Researcher: The surface this binder covers is a mostly helical face of a SufE family protein from Chlamydiifrater, with hydrophobic side chains in the middle and charged and polar ones around them. The binder is a 90-residue minibinder.

Target sequence: MNLKSLKIDGLSCQEKQHLLVSTLNNLPSKEAFYQALIELGREPVVFPSEHKIEQNLVRGCQSNLYLTCQLTENKLIFAASSEALLSLGMTKLFLIAYSEETPQTLFSTPPIFSEKLQFYSSISLGRQQGMNALFLKMKLLAVQAVKDAESSSWVP

Starting binder: QESRSSLFSILKAILYGLQEEVESFLEEYEENDEEDEEFFEEMIEEFKEIIEALKDLLKKFEKREGDDNDEIPEFLELLEEAIEELEELQ

Predicted complex (target, then binder):
Amino acid sequence: MNLKSLKIDGLSCQEKQHLLVSTLNNLPSKEAFYQALIELGREPVVFPSEHKIEQNLVRGCQSNLYLTCQLTENKLIFAASSEALLSLGMTKLFLIAYSEETPQTLFSTPPIFSEKLQFYSSISLGRQQGMNALFLKMKLLAVQAVKDAESSSWVP
Amino acid sequence: QESRSSLFSILKAILYGLQEEVESFLEEYEENDEEDEEFFEEMIEEFKEIIEALKDLLKKFEKREGDDNDEIPEFLELLEEAIEELEELQ
């Protein structure tokens, strides 16, 4: 199964997480799992260089990982960039799970897919900690996006 | 249609989810007594940033609501307690 062609339209966050688990746990080895993540990380993304700034840097991640968030019609739109392809691939799993979700869902729905991926524990502890830092950064950016939207909606 | 009550409902969900996560983090920190202090300090600062952003939003709502919303002062108190608990780890 090609991760870039997953059919996620209309799925809930939990359903997207289950789809990720079923897709990735069908891989025959941890080497295939790593390769799938690296290929996902290599997928082209639009991330303007002017957004590669300190405010967008994921703290607690050992690689330079940048994250942005927009809120449109109560749906979160995340984008990420990193030169570390494995970390970016892992990040994109979180983006698939939480893209187009509400801030309420982000704060109420844990990333259970990481516990259920059979090869996730073979990833180094530092990278797993970096993904915990990523998820917390997603929450920070989501709150900031809500705050920005509140400042813009003063029309009665 | 996406009115003030809808935004406040979003804020309440965020506050309850954050409260659970901070409590879980505090337990994890205490159990580990770890050599990963730098990672945990970075996470403390991130939690504090989230809390400060939420306090700013709640204070804006409090100014607009006046004294009619008893939940806002209670949430502000909970956020202050969370900051104090996080700062005790530093």

How do the two fit together?

Modeller: The binder's first two helices lie across the target's Phe107, Leu136, Leu140 and Val143. Its acidic residues meet the target's Arg59, Lys137, Lys139 and Lys147. All the structures and binding outcomes here are computer predictions, not measurements.

Researcher: What happens with E21Q in helix 1 and E49T in helix 2?

Modeller: Predicted affinity is much lower. The binder's Glu21 forms a salt bridge with the target's Lys139, whereas neutral Gln21 offers a hydrogen bond. Thr49 still rests against the target's Leu140 but gives up the salt bridge to Arg59. Elsewhere, the binder's Glu46 loses its pairing with the target's Lys137. Removing two negative charges near basic residues is a plausible cause, though their effects can't be separated. The starting sequence remains the working design.

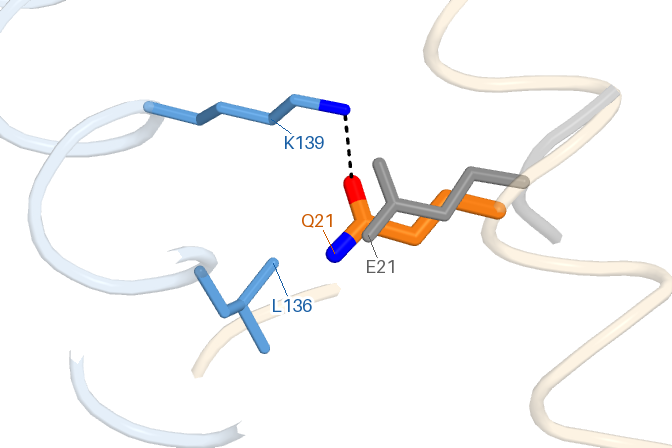
E21Q near the target's Leu136 and Lys139, with the old side chain in gray, the new one in orange and target residues in blue. Each close-up shows one of several predicted models, with close polar atoms joined by dashes; the discussion ignores those that don't recur across predictions.

Researcher: How about F39A with E45Q, both in helix 2?

Modeller: Computed binding goes down. The binder's Phe39 lies against the target's Gly60 and Gln129, while alanine's methyl group makes no lasting contact. Position 45 only grazes the target's Arg59 with either side chain. That points toward the missing ring, although the substitutions come as a pair. Neither is kept.

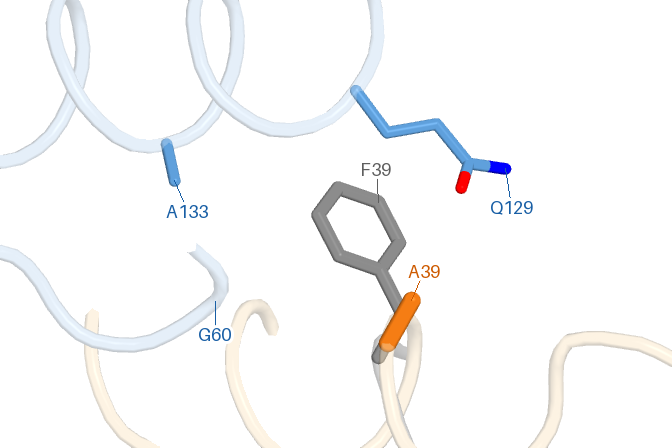
F39A with the target's Gly60, Gln129 and Ala133.

Researcher: And D36E, in the loop before helix 2, together with E42R?

Modeller: This design has lower predicted affinity, so it is set aside. The binder's Asp36 hydrogen-bonds to the target's Gln129, but the longer glutamate only brushes it. Arg42 gains contact with the target's Gly60, while the binder's Phe39 loses it. Arginine also brings positive charge near the target's Arg59. Either that or the lost hydrogen bond could contribute.

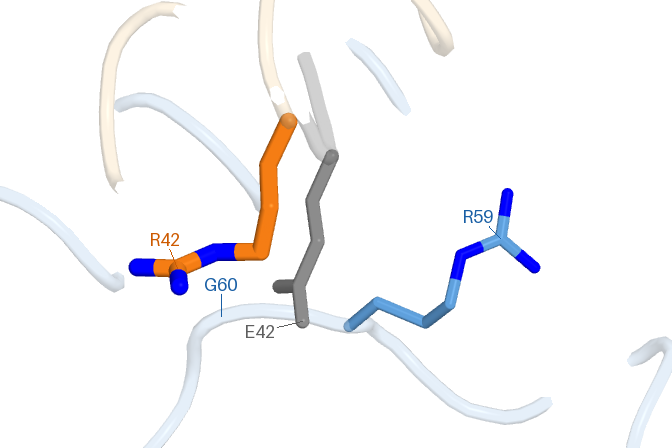
E42R beside the target's Arg59 and Gly60.

Researcher: What do A13I in helix 1 and F39Y do?

Modeller: Predicted affinity is higher. Ile13 meets the target's Gln104 as alanine does, with more hydrophobic surface to offer. Tyr39 keeps the contact with the target's Gln129, leaves Gly60, and both touches and hydrogen-bonds to Asn132. An aromatic ring with a hydroxyl seems well suited to these amide side chains, but the gain belongs to the pair. Both substitutions enter the working design.

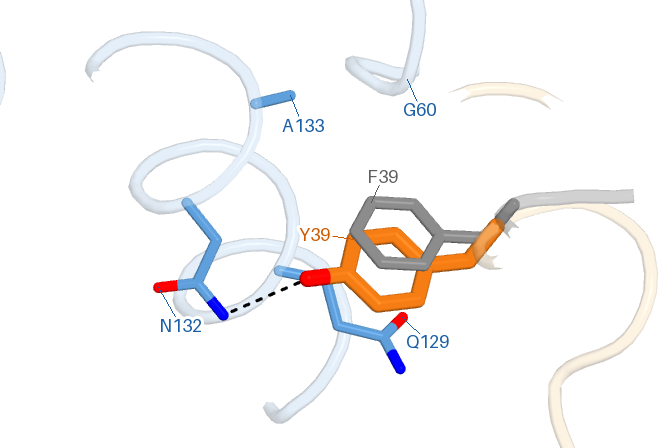
F39Y among the target's Gly60, Gln129, Asn132 and Ala133.

Researcher: What if Y39N is made on its own?

Modeller: Computed binding goes down sharply. Asn39 still touches the target's Gln129 but loses both interactions with Asn132. The binder's Met43 also comes away from the target's Ala133. As the only substitution, this shows that the position matters, and suggests that a small polar group cannot replace the ring's bulk and reach. Tyr39 stays.

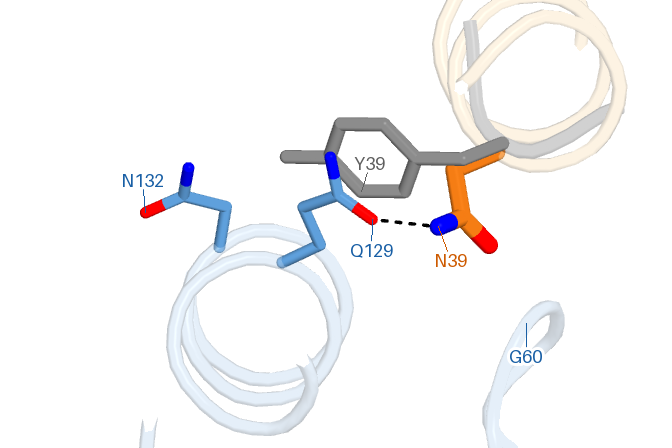
Y39N with the target's Gly60, Gln129 and Asn132.

Researcher: How does the binder fare with D36N and E46N, the latter in helix 2?

Modeller: Predicted affinity is about the same. Asn36 preserves the hydrogen bond to the target's Gln129, so charge appears unnecessary there. Asn46 trades a salt bridge with the target's Arg59 for a hydrogen bond to its backbone, staying against Leu136 but leaving Lys137. The new bond may compensate for the old one. The working design is unchanged.

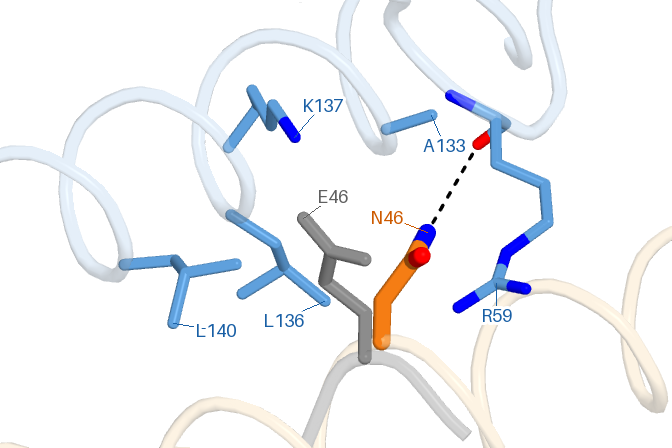
E46N surrounded by the target's Arg59, Ala133, Leu136, Lys137 and Leu140.

Researcher: What about P73E, in helix 3?

Modeller: Computed binding holds level. Neither proline nor glutamate makes a sustained contact with the target from here, which probably explains the indifference. The substitution is not adopted.

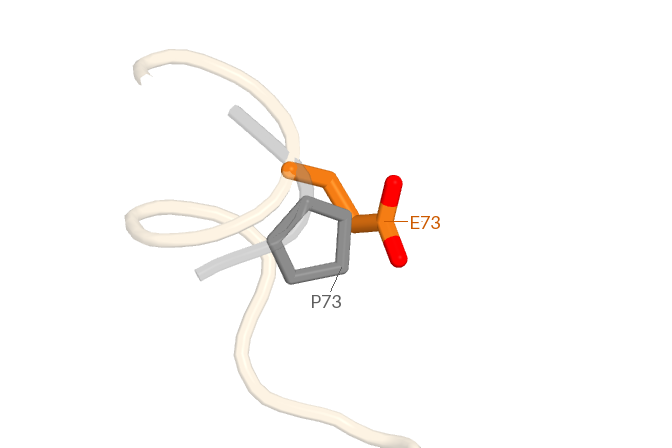
P73E, with no target residue near enough to be drawn.

Researcher: Suppose Y39D is combined with I50M in helix 2.

Modeller: Then predicted affinity is lower. Asp39 forms a salt bridge with the target's Arg127 and still touches Gln129, but loses Asn132. The binder's Ile50 sits against the target's Phe107, Leu136 and Leu140; methionine leaves Leu136 and reaches Lys139 and Val143. The new contacts evidently don't make up for what is lost. Another small polar residue at 39 is a reasonable suspect, though methionine may share the cost. Both are dropped.

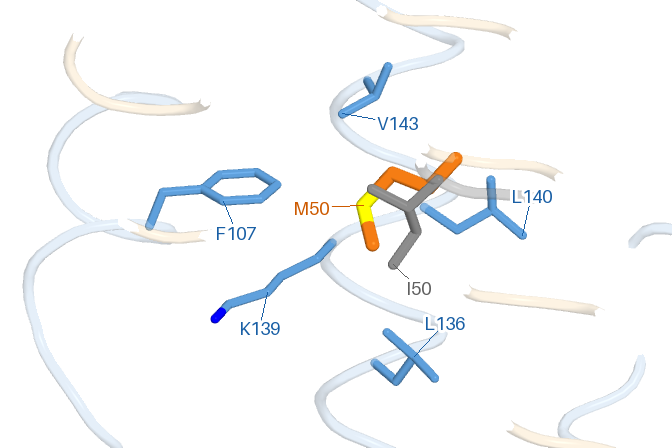
I50M amid the target's Phe107, Leu136, Lys139, Leu140 and Val143.

Researcher: And Y39L with E45K?

Modeller: There is little change in computed binding. Leu39 lacks the hydrogen bond to the target's Asn132 but nestles against Arg59, Gly60 and Gln129, while Lys45 stays clear of the target. Hydrophobic packing can apparently stand in for tyrosine's interactions. The binder also loses its Asp36 hydrogen bond and Glu49 salt bridge, so neither looks indispensable. The working design keeps Tyr39 and Glu45.

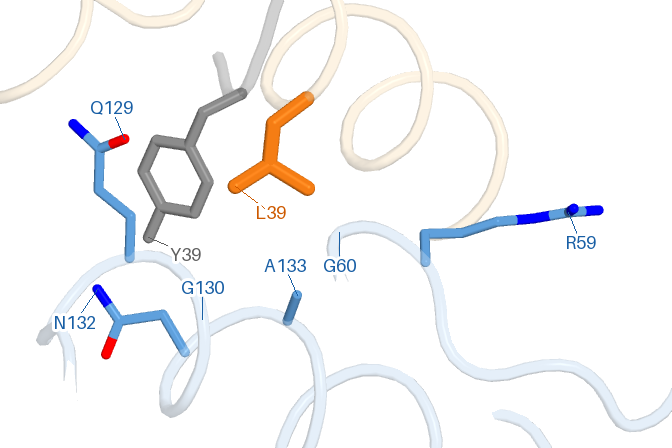
Y39L with the target's Arg59, Gly60, Gln129, Gly130, Asn132 and Ala133.

Researcher: What comes of Y39I with F47M, also in helix 2?

Modeller: Predicted affinity is far lower, and the pair is discarded. Ile39 touches the target's Gly60 and Gln129 without engaging Asn132, and Met47 keeps phenylalanine's contact with the target's Leu136. The binder's Met43 loses the target's Ala133. These contacts don't readily explain so large a drop. Isoleucine branches closer to the backbone than leucine and may fit poorly, or flexible methionine may support the interface less well than a ring.

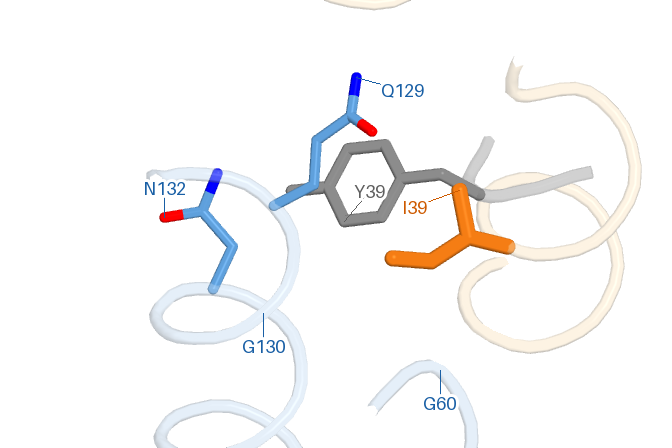
Y39I near the target's Gly60, Gln129, Gly130 and Asn132.

Researcher: What does E21D do alone?

Modeller: Computed binding goes up. Asp21 retains the salt bridge to the target's Lys139, though it no longer packs against that residue as glutamate does. The binder's Ile50 now touches Lys139, while its Leu57 loses the target's Val146. The shorter acid may hold the lysine in a better position, with less flexibility of its own to give up. Asp21 joins Ile13 and Tyr39 in the working design.

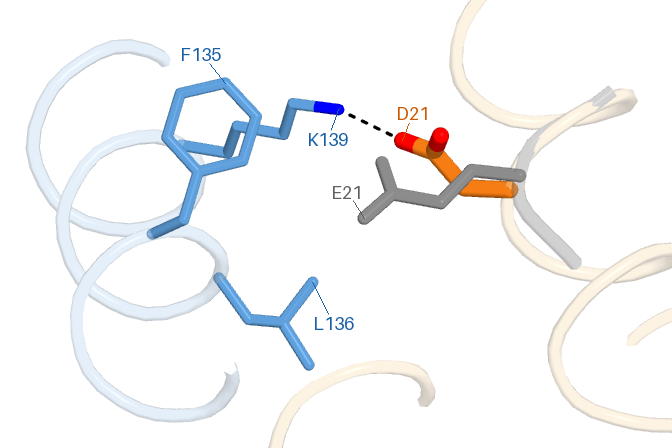
E21D with the target's Phe135, Leu136 and Lys139.

Researcher: How about I10V, in helix 1?

Modeller: Predicted affinity is essentially unchanged. Valine is one carbon smaller than isoleucine and still rests on the target's Gln104, so that carbon seems to add little. Ile10 is retained.

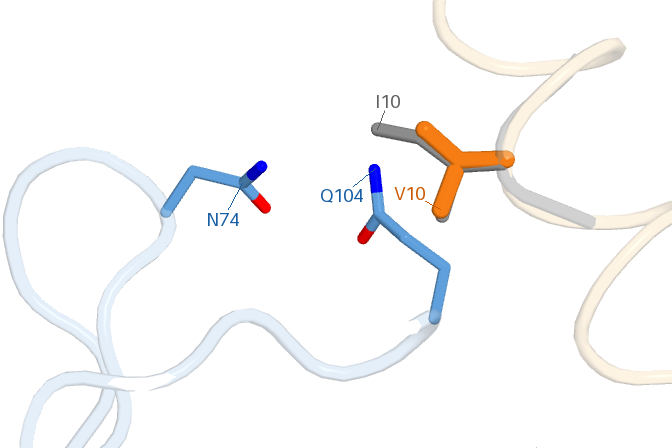
I10V beside the target's Asn74 and Gln104.

Researcher: And I14K, in the same helix, with F47R?

Modeller: Computed binding goes down a long way. The binder's Ile14 lies on the target's Pro103 and Phe107; lysine keeps Phe107 and swaps Pro103 for Val143. Arg47 still touches the target's Leu136, but the binder's Met43 loses both Leu136 and Asn132. Each substitution puts a charge against a hydrophobic patch with no new salt bridge, which probably makes shedding water costly. Their separate shares are unknown, and neither is carried forward.

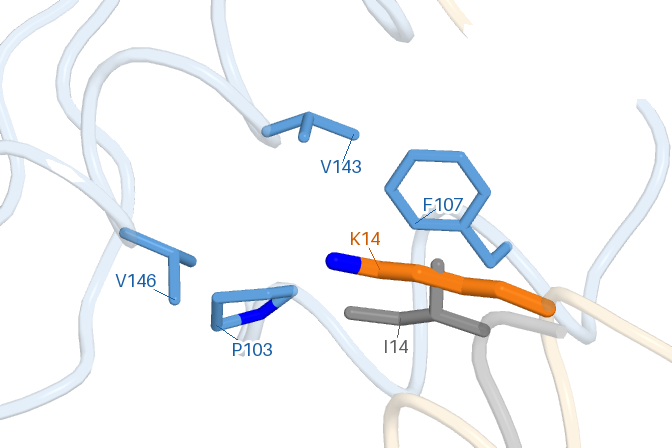
I14K among the target's Pro103, Phe107, Val143 and Val146.

Researcher: What is the effect of L7R in helix 1 plus E52S in helix 2?

Modeller: Predicted affinity stays much as it is. Leu7 only skims the target's Val146 and Glu150, whereas Arg7 forms a salt bridge with Glu150. Position 52 has no stable target contact either way. An ion pair at the edge may gain little over interacting with water, and the binder's Leu18 also loses the target's Phe107. The working design stands.

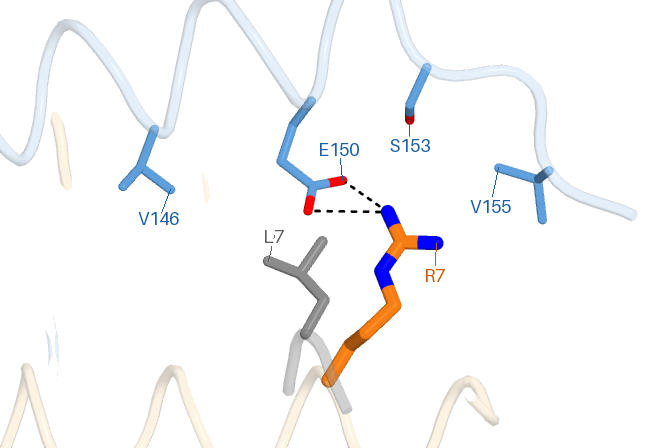
L7R with the target's Val146, Glu150, Ser153 and Val155.

Researcher: And E42D together with F47L?

Modeller: Computed binding is roughly level. Asp42 keeps glutamate's contacts with the target's Arg59 and Gly60 and adds a hydrogen bond to the Gly60 backbone. Leu47 meets the target's Leu136 as phenylalanine does, suggesting that an aromatic ring isn't essential there. Neither substitution is taken up.

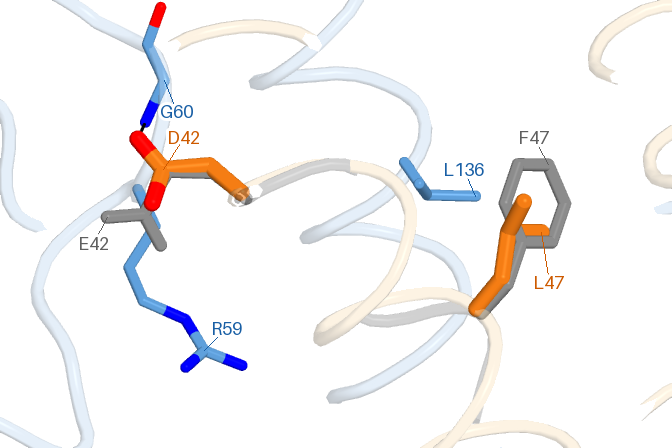
E42D and F47L with the target's Arg59, Gly60 and Leu136.

Researcher: Which design comes out best overall?

Modeller: The one carrying A13I, E21D and F39Y. Its predicted affinity is much higher than the starting binder's, and its interface is modelled with confidence.

Final binder: QESRSSLFSILKIILYGLQEDVESFLEEYEENDEEDEEYFEEMIEEFKEIIEALKDLLKKFEKREGDDNDEIPEFLELLEEAIEELEELQ

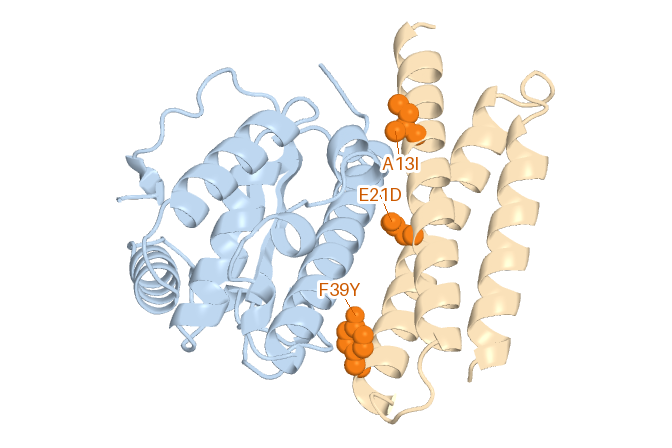
The whole final complex, with the target in pale blue, the binder in pale orange and side chains that differ from the start as orange spheres.

Researcher: So what does this target want from a binder?

Modeller: The predictions favor a hydrophobic center. The binder's Ile14 and Leu18 cover the target's Phe107, its Met43, Phe47 and Ile50 gather on Leu136, and its Leu54 meets Val143. Leucine appears acceptable at 47. The binder's Ile10 and Ile13 lie against the target's Gln104, with valine tolerated at 10.

At binder position 39, they favor a bulky side chain against the target's Gln129: tyrosine, which also bonds to Asn132, or leucine as an apparent equal. At 21, they favor an acid facing the target's Lys139, with aspartate ahead of glutamate. The binder's Asp56 and Arg64 pair with the target's Lys147 and Glu150, although no substitution probes their worth.

Predicted affinity argues against asparagine at 39. On the weaker evidence of paired substitutions, it also argues against alanine, aspartate or isoleucine there, positive charges at 14 and 47, arginine at 42 alongside glutamate at 36, and neutralizing 21 and 49 together. Extra polar bonds at the rim bring no clear computed gain, so the predictions favor preserving the hydrophobic packing, a well-fitting residue at 39 and the short acid at 21.